Engineer: The target is a putative acetyltransferase from Candidatus Regiella insecticola: MNAEEFKSYAHDSIKNYANSLLQGSAKKPADILREATDDFTSLLPYGINTTGHNLNVIVDAKSQERLGIVWYAIEPRESCHVLFIYDIDVVTNQRRKGIATRIINDLMAKITHPSILHVELSVFIHNKVAINLYKKLGFSPIEISALTMTMRKPIL

The starting minibinder is: SEEEEEAIVEEAWEEFERAAERLGVTNSAKQLGLYFRILVRRVRELGPDEEERSRIYSRAFDFITARIDDDDDDDLLN

Folding the sequences together gives this model.
């Protein structure tokens, strides 16, 4: 992902995250947008150049058609590491084709290290469709905080 | 045990119903938020291990989504 793609991605991601917070929150829209912006900036203080964070555009190998993006990092836990997926965004006309499943599976196959035992992600609790998809993929909820659920799947 | 995990989920639902009625919470996304705030508090008080907590949360999600009506708010998302 280049700097110009990142700028567009960041704007859209902050907007979408704020909209999700607004659905489950009584806070004012301006406060929600500020919170979303601060959260995003805290995760990526140096944008696309933030150490340890991977923001990749996904393309179809045959057609070269853009399928979406994935944002992940390897995060420490108490006794291991996890592959943490911060975002998977499949372009609208490519949704419901199993692309998210393929992205997750490809990441797990690519990321092979003895200390990386799980894939984790966070999803808004009111996003029933996403939670059901992740449950079908073998993710289980491990923590619920604020308006989000953290889900985990083992990497075997 | 499975019975204890079911009881936790159902007791949180009973508290949720009273709170939702009292507060007038009818929107499905806000109902989910309220239920899970109640459930998390009850689970923290009991102190289950990680695997038991995961089972409780998964069971609770299935439990509440079967009972909360999928209203127009869920259908209005992209």
């Amino acid at each position: 992902m280049n700097a110009e793609e990142f700028k567009s991605y960041a704007h859209d991601s902050i907007k979408n995250y704020a909209n999700s917070l607004l659905q489950g929150s009584a806070k004012k829209p301006a406060d929600i947008l500020r919170e979303a912006t601060d959260d995003f900036t805290s995760l990526l203080p140096y944008g696309i150049n933030t150490t340890g964070h991977n923001l990749n555009v996904i393309v179809d190998a045959k057609s070269q058609e853009r399928l979406g993006i994935v944002w992940y990092a390897i995060e420490p836990r108490e006794s291991c590491h996890v592959l943490f997926i911060y975002d998977i965004d499949v372009v609208t006309n490519q949704r419901r084709k199993g692309i998210a499943t393929r992205i997750i599976n490809d990441l797990m196959a690519k990321i092979t290290h003895p200390s990386i035992l799980h894939v984790e992600l966070s999803v808004f609790i009111h996003n029933k469709v996403a939670i059901n998809l992740y449950k079908k993929l073998g993710f289980s909820p491990i923590e619920i905080s604020a308006l989000t659920m953290t889900m985990r799947k083992p990497i075997l | 045990s499975e019975e204890e995990e079911e009881a936790i989920v159902e007791e949180a639902w009973e508290e949720f119903e009273r709170a939702a009625e009292r507060l007038g919470v009818t929107n499905s996304a806000k109902q989910l938020g309220l239920y899970f705030r109640i459930l998390v508090r009850r689970v923290r008080e009991l102190g289950p291990d990680e695997e038991e907590r995961s089972r409780i949360y998964s069971r609770a999600f299935d439990f509440i989504t079967a009972r909360i009506d999928d209203d127009d708010d869920d259908d209005l998302l992209n």

Analyst: All structures and binding outcomes here are computed predictions, not measurements.

Engineer: Binder Leu32, in helix 2, rests against target His126 and Lys128. Is L32I likely to make the binder stickier?

Analyst: Yes, likely stickier, and this design becomes the incumbent. The binder shifts, its Ile32 meeting target Ile125 and His126 and its Phe61 gaining target Asn132. Isoleucine branches nearer the backbone, which may fit this target loop better.

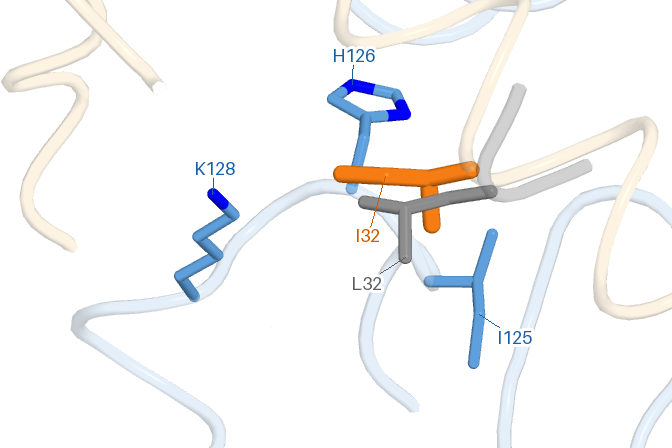
L32I beside target Ile125, His126 and Lys128, with the old side chain gray, the new one orange and target residues blue. Each close-up shows one of several predicted models, with close polar atoms joined by dashes; the text goes by what most predictions agree on, which may be fewer bonds.

Engineer: Binder Ser58, in helix 3, hydrogen-bonds to target Lys135 and touches Pro141, while binder loop residue Leu76 lies against target Arg96. Does S58V with L76E raise, lower or preserve binding?

Analyst: It lowers predicted binding sharply, and no reliable bound arrangement emerges. Valine lacks serine's hydrogen-bonding hydroxyl, and glutamate puts charge at a nonpolar position; either could be responsible.

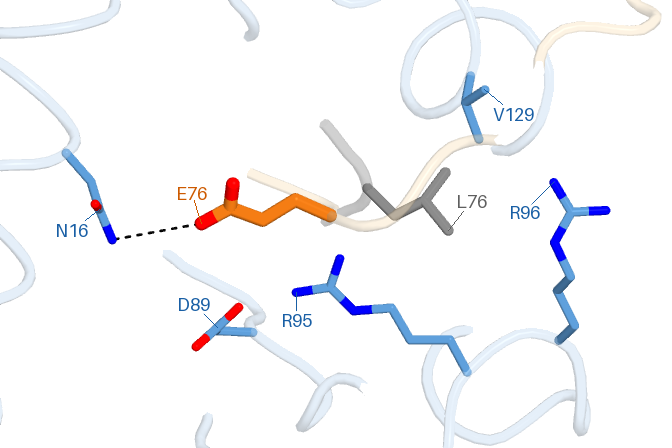
L76E with target Asn16, Asp89, Arg95, Arg96 and Val129.

Engineer: Binder Lys30, in helix 2, grazes target Gln23 and Ser25, and binder loop residue Asp49 has no lasting contact. With K30R and D49S, would binding get stronger?

Analyst: No, it is predicted to stay about the same, so neither is kept. Arg30 meets target Gly24 and hydrogen-bonds to the Ser25 backbone, apparently to little benefit.

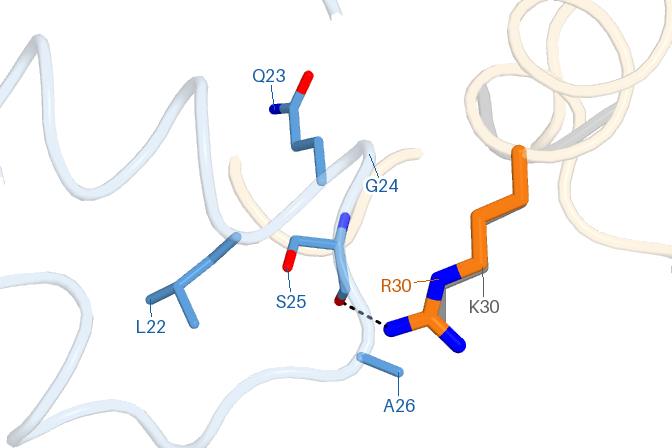
K30R with target Gln23, Gly24 and Ser25.

Engineer: Binder Tyr35, in helix 2, makes no consistent target contact. Does Y35F make the association less stable?

Analyst: Yes, far less stable in the prediction, which cannot place the binder with confidence. The contacts don't explain this, though the hydroxyl might support the binder's own fold.

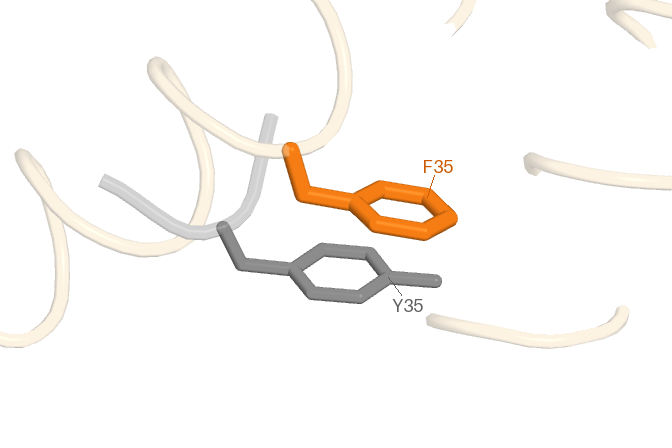
Y35F, with no target residue close enough to draw.

Engineer: Binder Arg53, in helix 3, brushes target Ile142 and Glu143. Is R53E an upgrade over the incumbent?

Analyst: No, it's a predicted downgrade. Glu53 keeps no regular contact, perhaps because target Glu143 repels its negative charge.

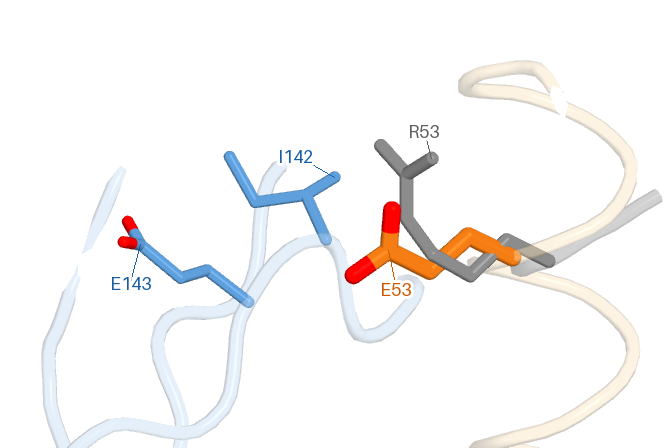
R53E with target Ile142 and Glu143.

Engineer: Binder loop residue Asp70 just reaches target Lys128. Is D70Y likely to make the binder stickier?

Analyst: No, likely less sticky. Tyr70 leans on that lysine and the binder shifts, its Asp73 gaining a salt bridge to target Arg96 and contact with Val129. However, binder Ile68 loses its backbone hydrogen bond to target Lys128. That loss, and removing a negative charge near the lysine, may outweigh the gains.

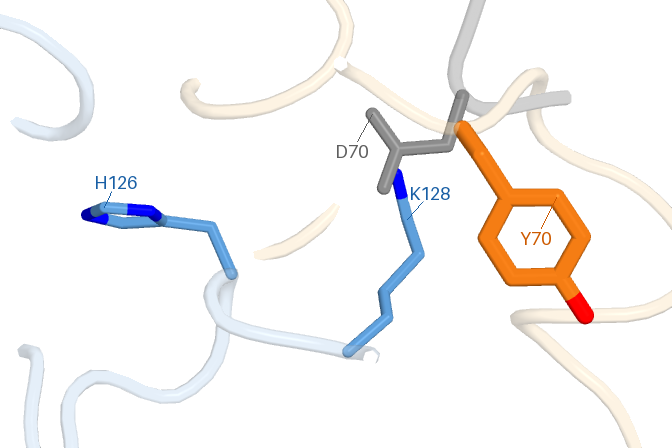
D70Y with target His126 and Lys128.

Engineer: Neighboring binder Asp69 also skims target Lys128. Does D69P raise, lower or preserve binding?

Analyst: It roughly preserves predicted binding, and the incumbent stays. Pro69 touches the lysine just as lightly, suggesting that this position needs no charge and tolerates a stiffer backbone.

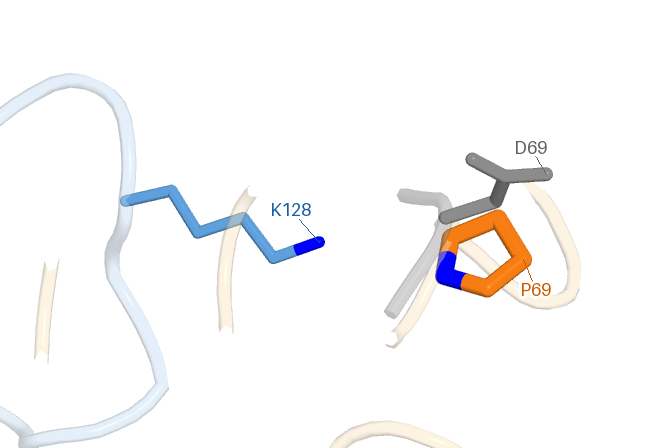
D69P with target Lys128.

Engineer: Binder Phe61, in helix 3, nestles against Lys128, Ile131, Asn132 and Lys135 on a target helix. With F61L, would binding get stronger?

Analyst: No, it is expected to weaken. Leu61 keeps target Ile131 but trades the others for Pro141 and Met149, and binder Ser58 loses its hydrogen bonds to target Lys135. The broad aromatic ring probably covers this helix better than leucine can.

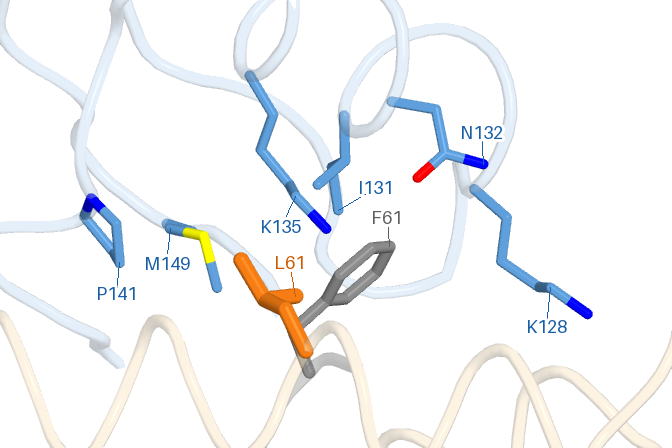
F61L with target Lys128, Ile131, Asn132, Lys135, Pro141 and Met149.

Engineer: Binder Tyr57, in helix 3, lies along Pro141, Glu143 and Ile144 on a target strand. Does Y57F make the association less stable?

Analyst: Yes, the modelled association is much less stable, with no dependable docking position. Only the hydroxyl is removed, so it appears important, although the contacts show no hydrogen bond to explain why.

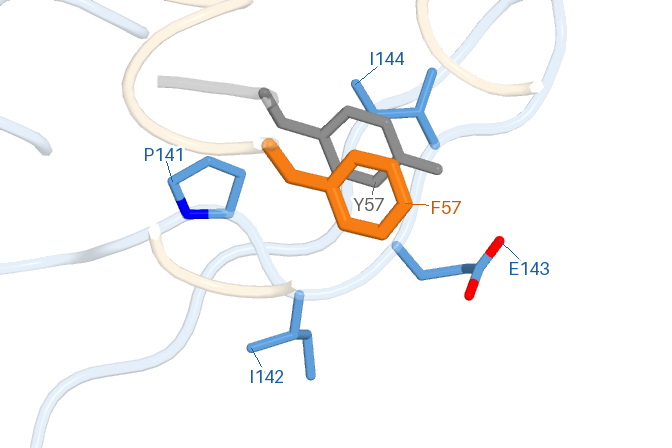
Y57F laid onto the earlier design's pose, with target Pro141, Ile142, Glu143 and Ile144.

Engineer: Back at binder Asp70, in light contact with target Lys128, is D70F an upgrade over the incumbent?

Analyst: No, it's a computed downgrade. Phe70 meets target His126 and Lys128, but the backbone hydrogen bonds from binder Ile68 to target Lys128 and binder Ser58 to target Lys135 disappear. Binder Phe61 also leaves target Asn132. Both aromatic replacements cost the Ile68 bond, suggesting that a ring here disturbs the loop.

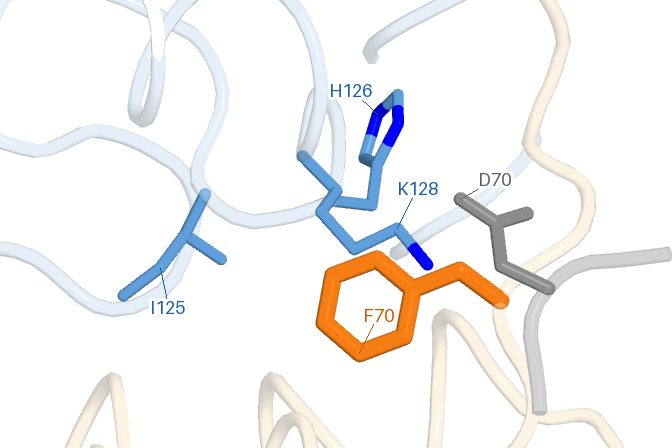
D70F with target Ile125, His126 and Lys128.

Engineer: Binder Ser1, at the chain's start, has no regular target partner, and binder Gly33, in helix 2, grazes target Ile125. Are S1G and G33A likely to make the binder stickier?

Analyst: Yes, likely stickier, and both join L32I in the new incumbent. Ala33 lightly touches target Gly24, Ile125 and Leu147. Alanine favors a helix more than glycine does and may steady this one, but neither replacement is assessed alone.

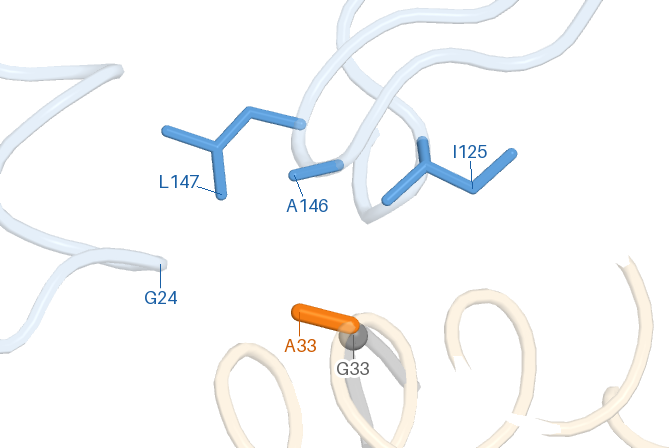
G33A with target Gly24, Ile125, Ala146 and Leu147.

Engineer: Binder Ala29, in helix 2, sits against target Gln23 and His126, and binder Asp62, in helix 3, forms a salt bridge with target Lys135. Does A29G with D62K raise, lower or preserve binding?

Analyst: It greatly lowers predicted binding. Gly29 hardly reaches those partners, Lys62 holds no contact, and binder Ser58 loses its hydrogen bonds to target Lys135. Lost packing and repulsion between the lysines could both contribute.

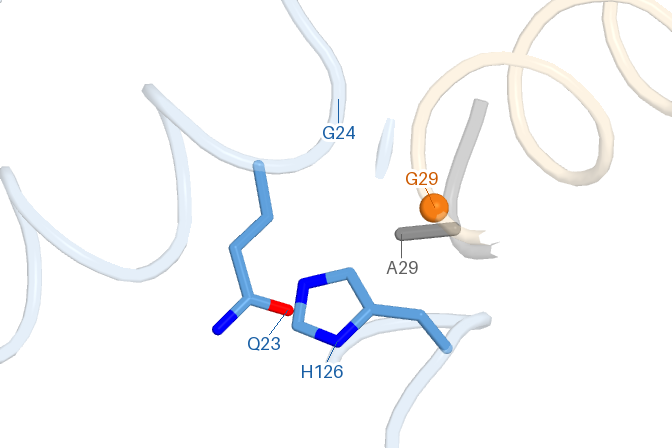
A29G with target Gln23, Gly24 and His126.

Engineer: Binder Lys30 now rests on target Gly24, while binder Asp69 still brushes target Lys128. With K30R and D69P together, would binding get stronger?

Analyst: No, computed binding stays about the same, and neither is carried forward. Arg30 keeps target Gly24 and again bonds to the Ser25 backbone, while Pro69 retains its faint contact. An extra hydrogen bond may merely replace one to water.

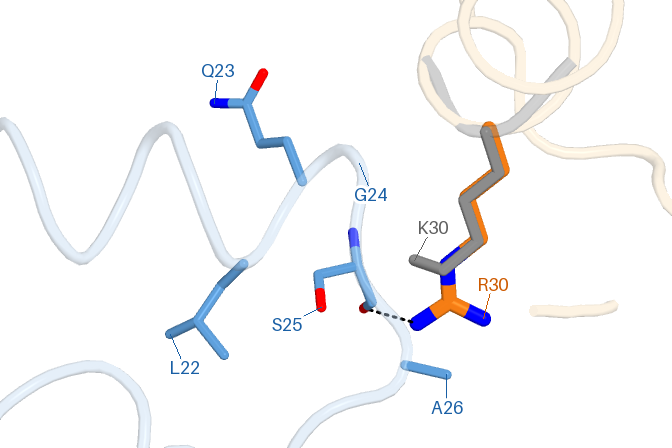
K30R with target Leu22 through Ala26.

Engineer: Binder Val40, in helix 2, presses against target Ile144, and binder Leu76 now skims target Asn127 and Val129. Do V40Y and L76I make the association less stable?

Analyst: Yes, it is predicted to be far less stable. Tyr40 still meets target Ile144, while Ile76 has no persistent partner. Binder Ile32 trades target Ile125 for Lys128, binder Phe36 gains target Met149, and binder Arg37 hydrogen-bonds to the target's Gly24 backbone. Binder Ala29 and Lys30 lose their packing against target Gln23 and Gly24, respectively. The bulky tyrosine may unsettle helix 2, though L76I could share the blame.

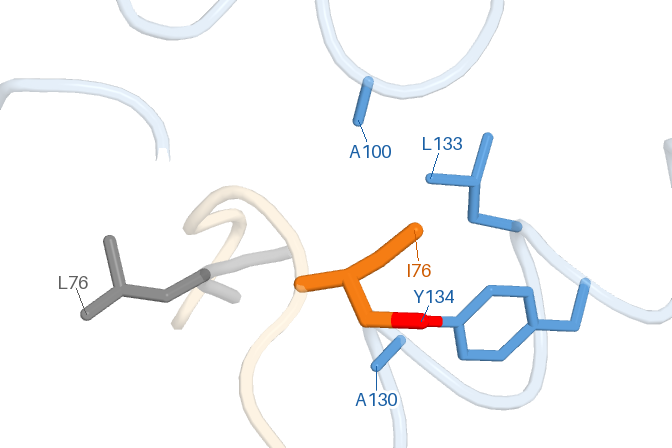
L76I, the old binder laid onto the new pose, with target Ala100, Ala130, Leu133 and Tyr134.

Engineer: Binder Glu10, in helix 1, has no sustained target contact. Is E10R an upgrade over the incumbent?

Analyst: No, it's a predicted sideways move and isn't kept. Arg10 also stays out of the interface, which probably makes the charge reversal tolerable. Binder Arg53 loses the hydrogen bond it makes in the incumbent to the target's Ile142 backbone, without evident cost.

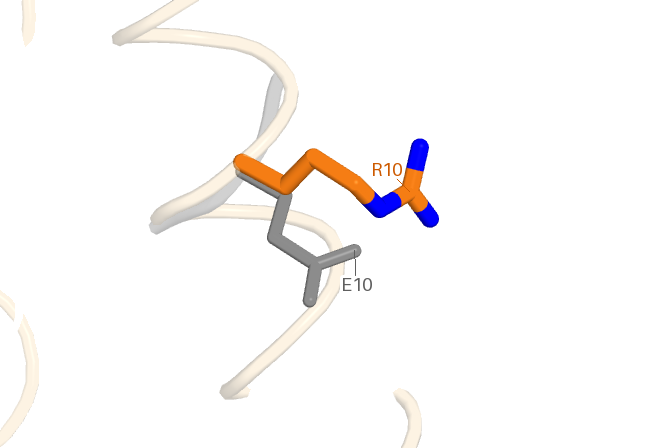
E10R, with no target residue close enough to draw.

Engineer: In helix 3, binder Glu50 forms a salt bridge with target Arg152, and binder Tyr57 covers target Pro141, Glu143 and Ile144. Are E50M and Y57T likely to make the binder stickier?

Analyst: No, likely far less sticky, with no trustworthy placement on the target. Methionine cannot form the salt bridge, and threonine lacks the ring's reach. Given Y57F, losing the tyrosine might suffice, so the cost of E50M is unknown.

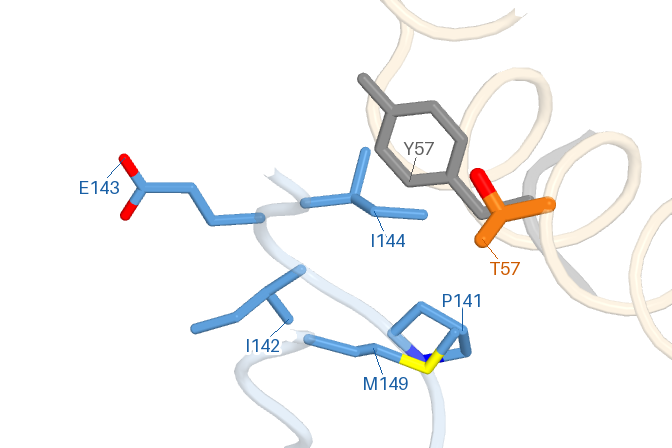
Y57T with target Pro141 through Ile144 and Met149.

Engineer: Binder Lys30 contacts target Gly24, and binder Val40 contacts target Ile144. Does K30Y with V40Y raise, lower or preserve binding?

Analyst: It lowers modelled binding steeply. Each tyrosine keeps the old partner and binder Ile32 gains target Lys128, but binder Arg53 and Ser58 lose backbone hydrogen bonds with target Ile142 and Lys135, respectively. Both designs containing V40Y fare badly, which suggests crowding there, though it never appears alone.

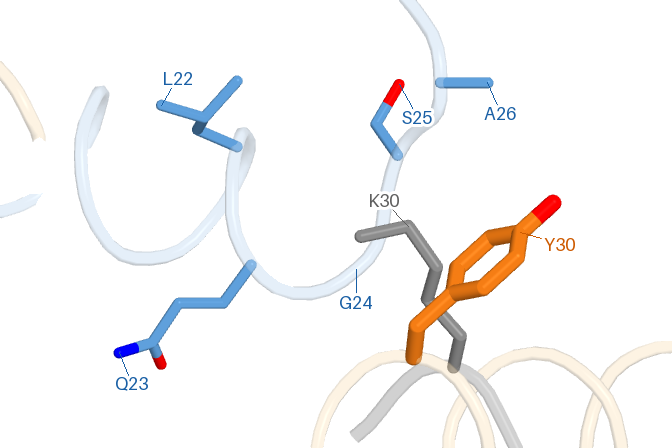
K30Y with target Gln23, Gly24 and Ser25.

Engineer: Binder Arg44, in helix 2, has no settled target contact, while binder Arg53 hydrogen-bonds to the target's Ile142 backbone. With R44K and R53Y, would binding get stronger?

Analyst: No, it is expected to weaken instead. Neither new residue holds on to the target. The binder shifts, its Thr65 gaining target Lys128 and its Glu50 losing the salt bridge to target Arg152. R53E also fares worse, so losing Arg53 is a plausible cause, but R44K cannot be excluded.

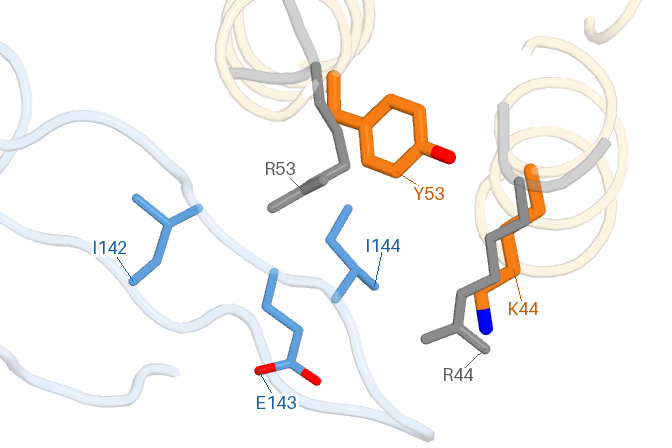
R53Y and R44K with target Ile142, Glu143 and Ile144.

Engineer: Which design is best overall?

Analyst: The one carrying S1G, L32I and G33A, predicted to bind far better than the start, with a confidently modelled interface: GEEEEEAIVEEAWEEFERAAERLGVTNSAKQIALYFRILVRRVRELGPDEEERSRIYSRAFDFITARIDDDDDDDLLN

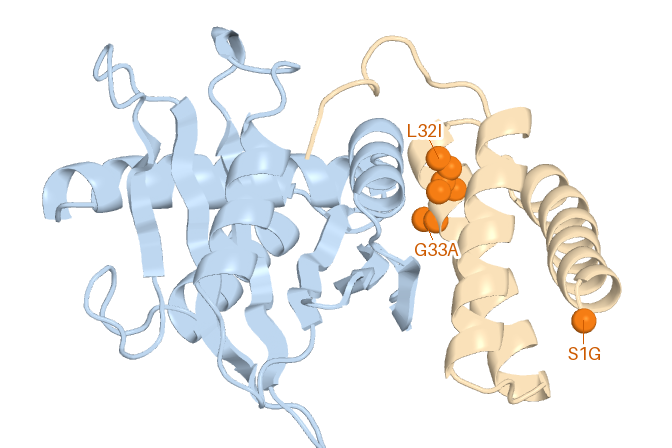
The whole final complex, with the target pale blue, the binder pale orange and side chains that differ from the start as orange spheres.

Engineer: What does this target want from a binder?

Analyst: On binder helix 2, the predictions favor a closely fitting nonpolar face: Ala29 against target Gln23 and His126, Ile32 against target Ile125 and His126, Phe36 across target Ile125 and Ile144, and compact Val40 against target Ile144. Binder Ala33 is favored together with Gly1.

On helix 3, they favor aromatic rings, with binder Tyr57 along the target's Pro141 to Ile144 strand and binder Phe61 on its Lys128 to Lys135 helix. Polar residues surround these rings, though their individual contributions are mostly unresolved. Binder Ser58 and Asp62 engage target Lys135, binder Glu50 pairs with target Arg152, and binder Arg53 and Ser54 bond to the target strand's backbone. In the following loop, binder Ile68 and Asp70 hold target Lys128 through a backbone hydrogen bond and, in the best design, a salt bridge.

The predictions argue against removing the hydroxyl from binder Tyr35 or Tyr57, putting leucine at 61, an acid at 53 or a ring at 70, and probably against added bulk at 40. New contacts often bring no predicted benefit, especially when they displace existing ones.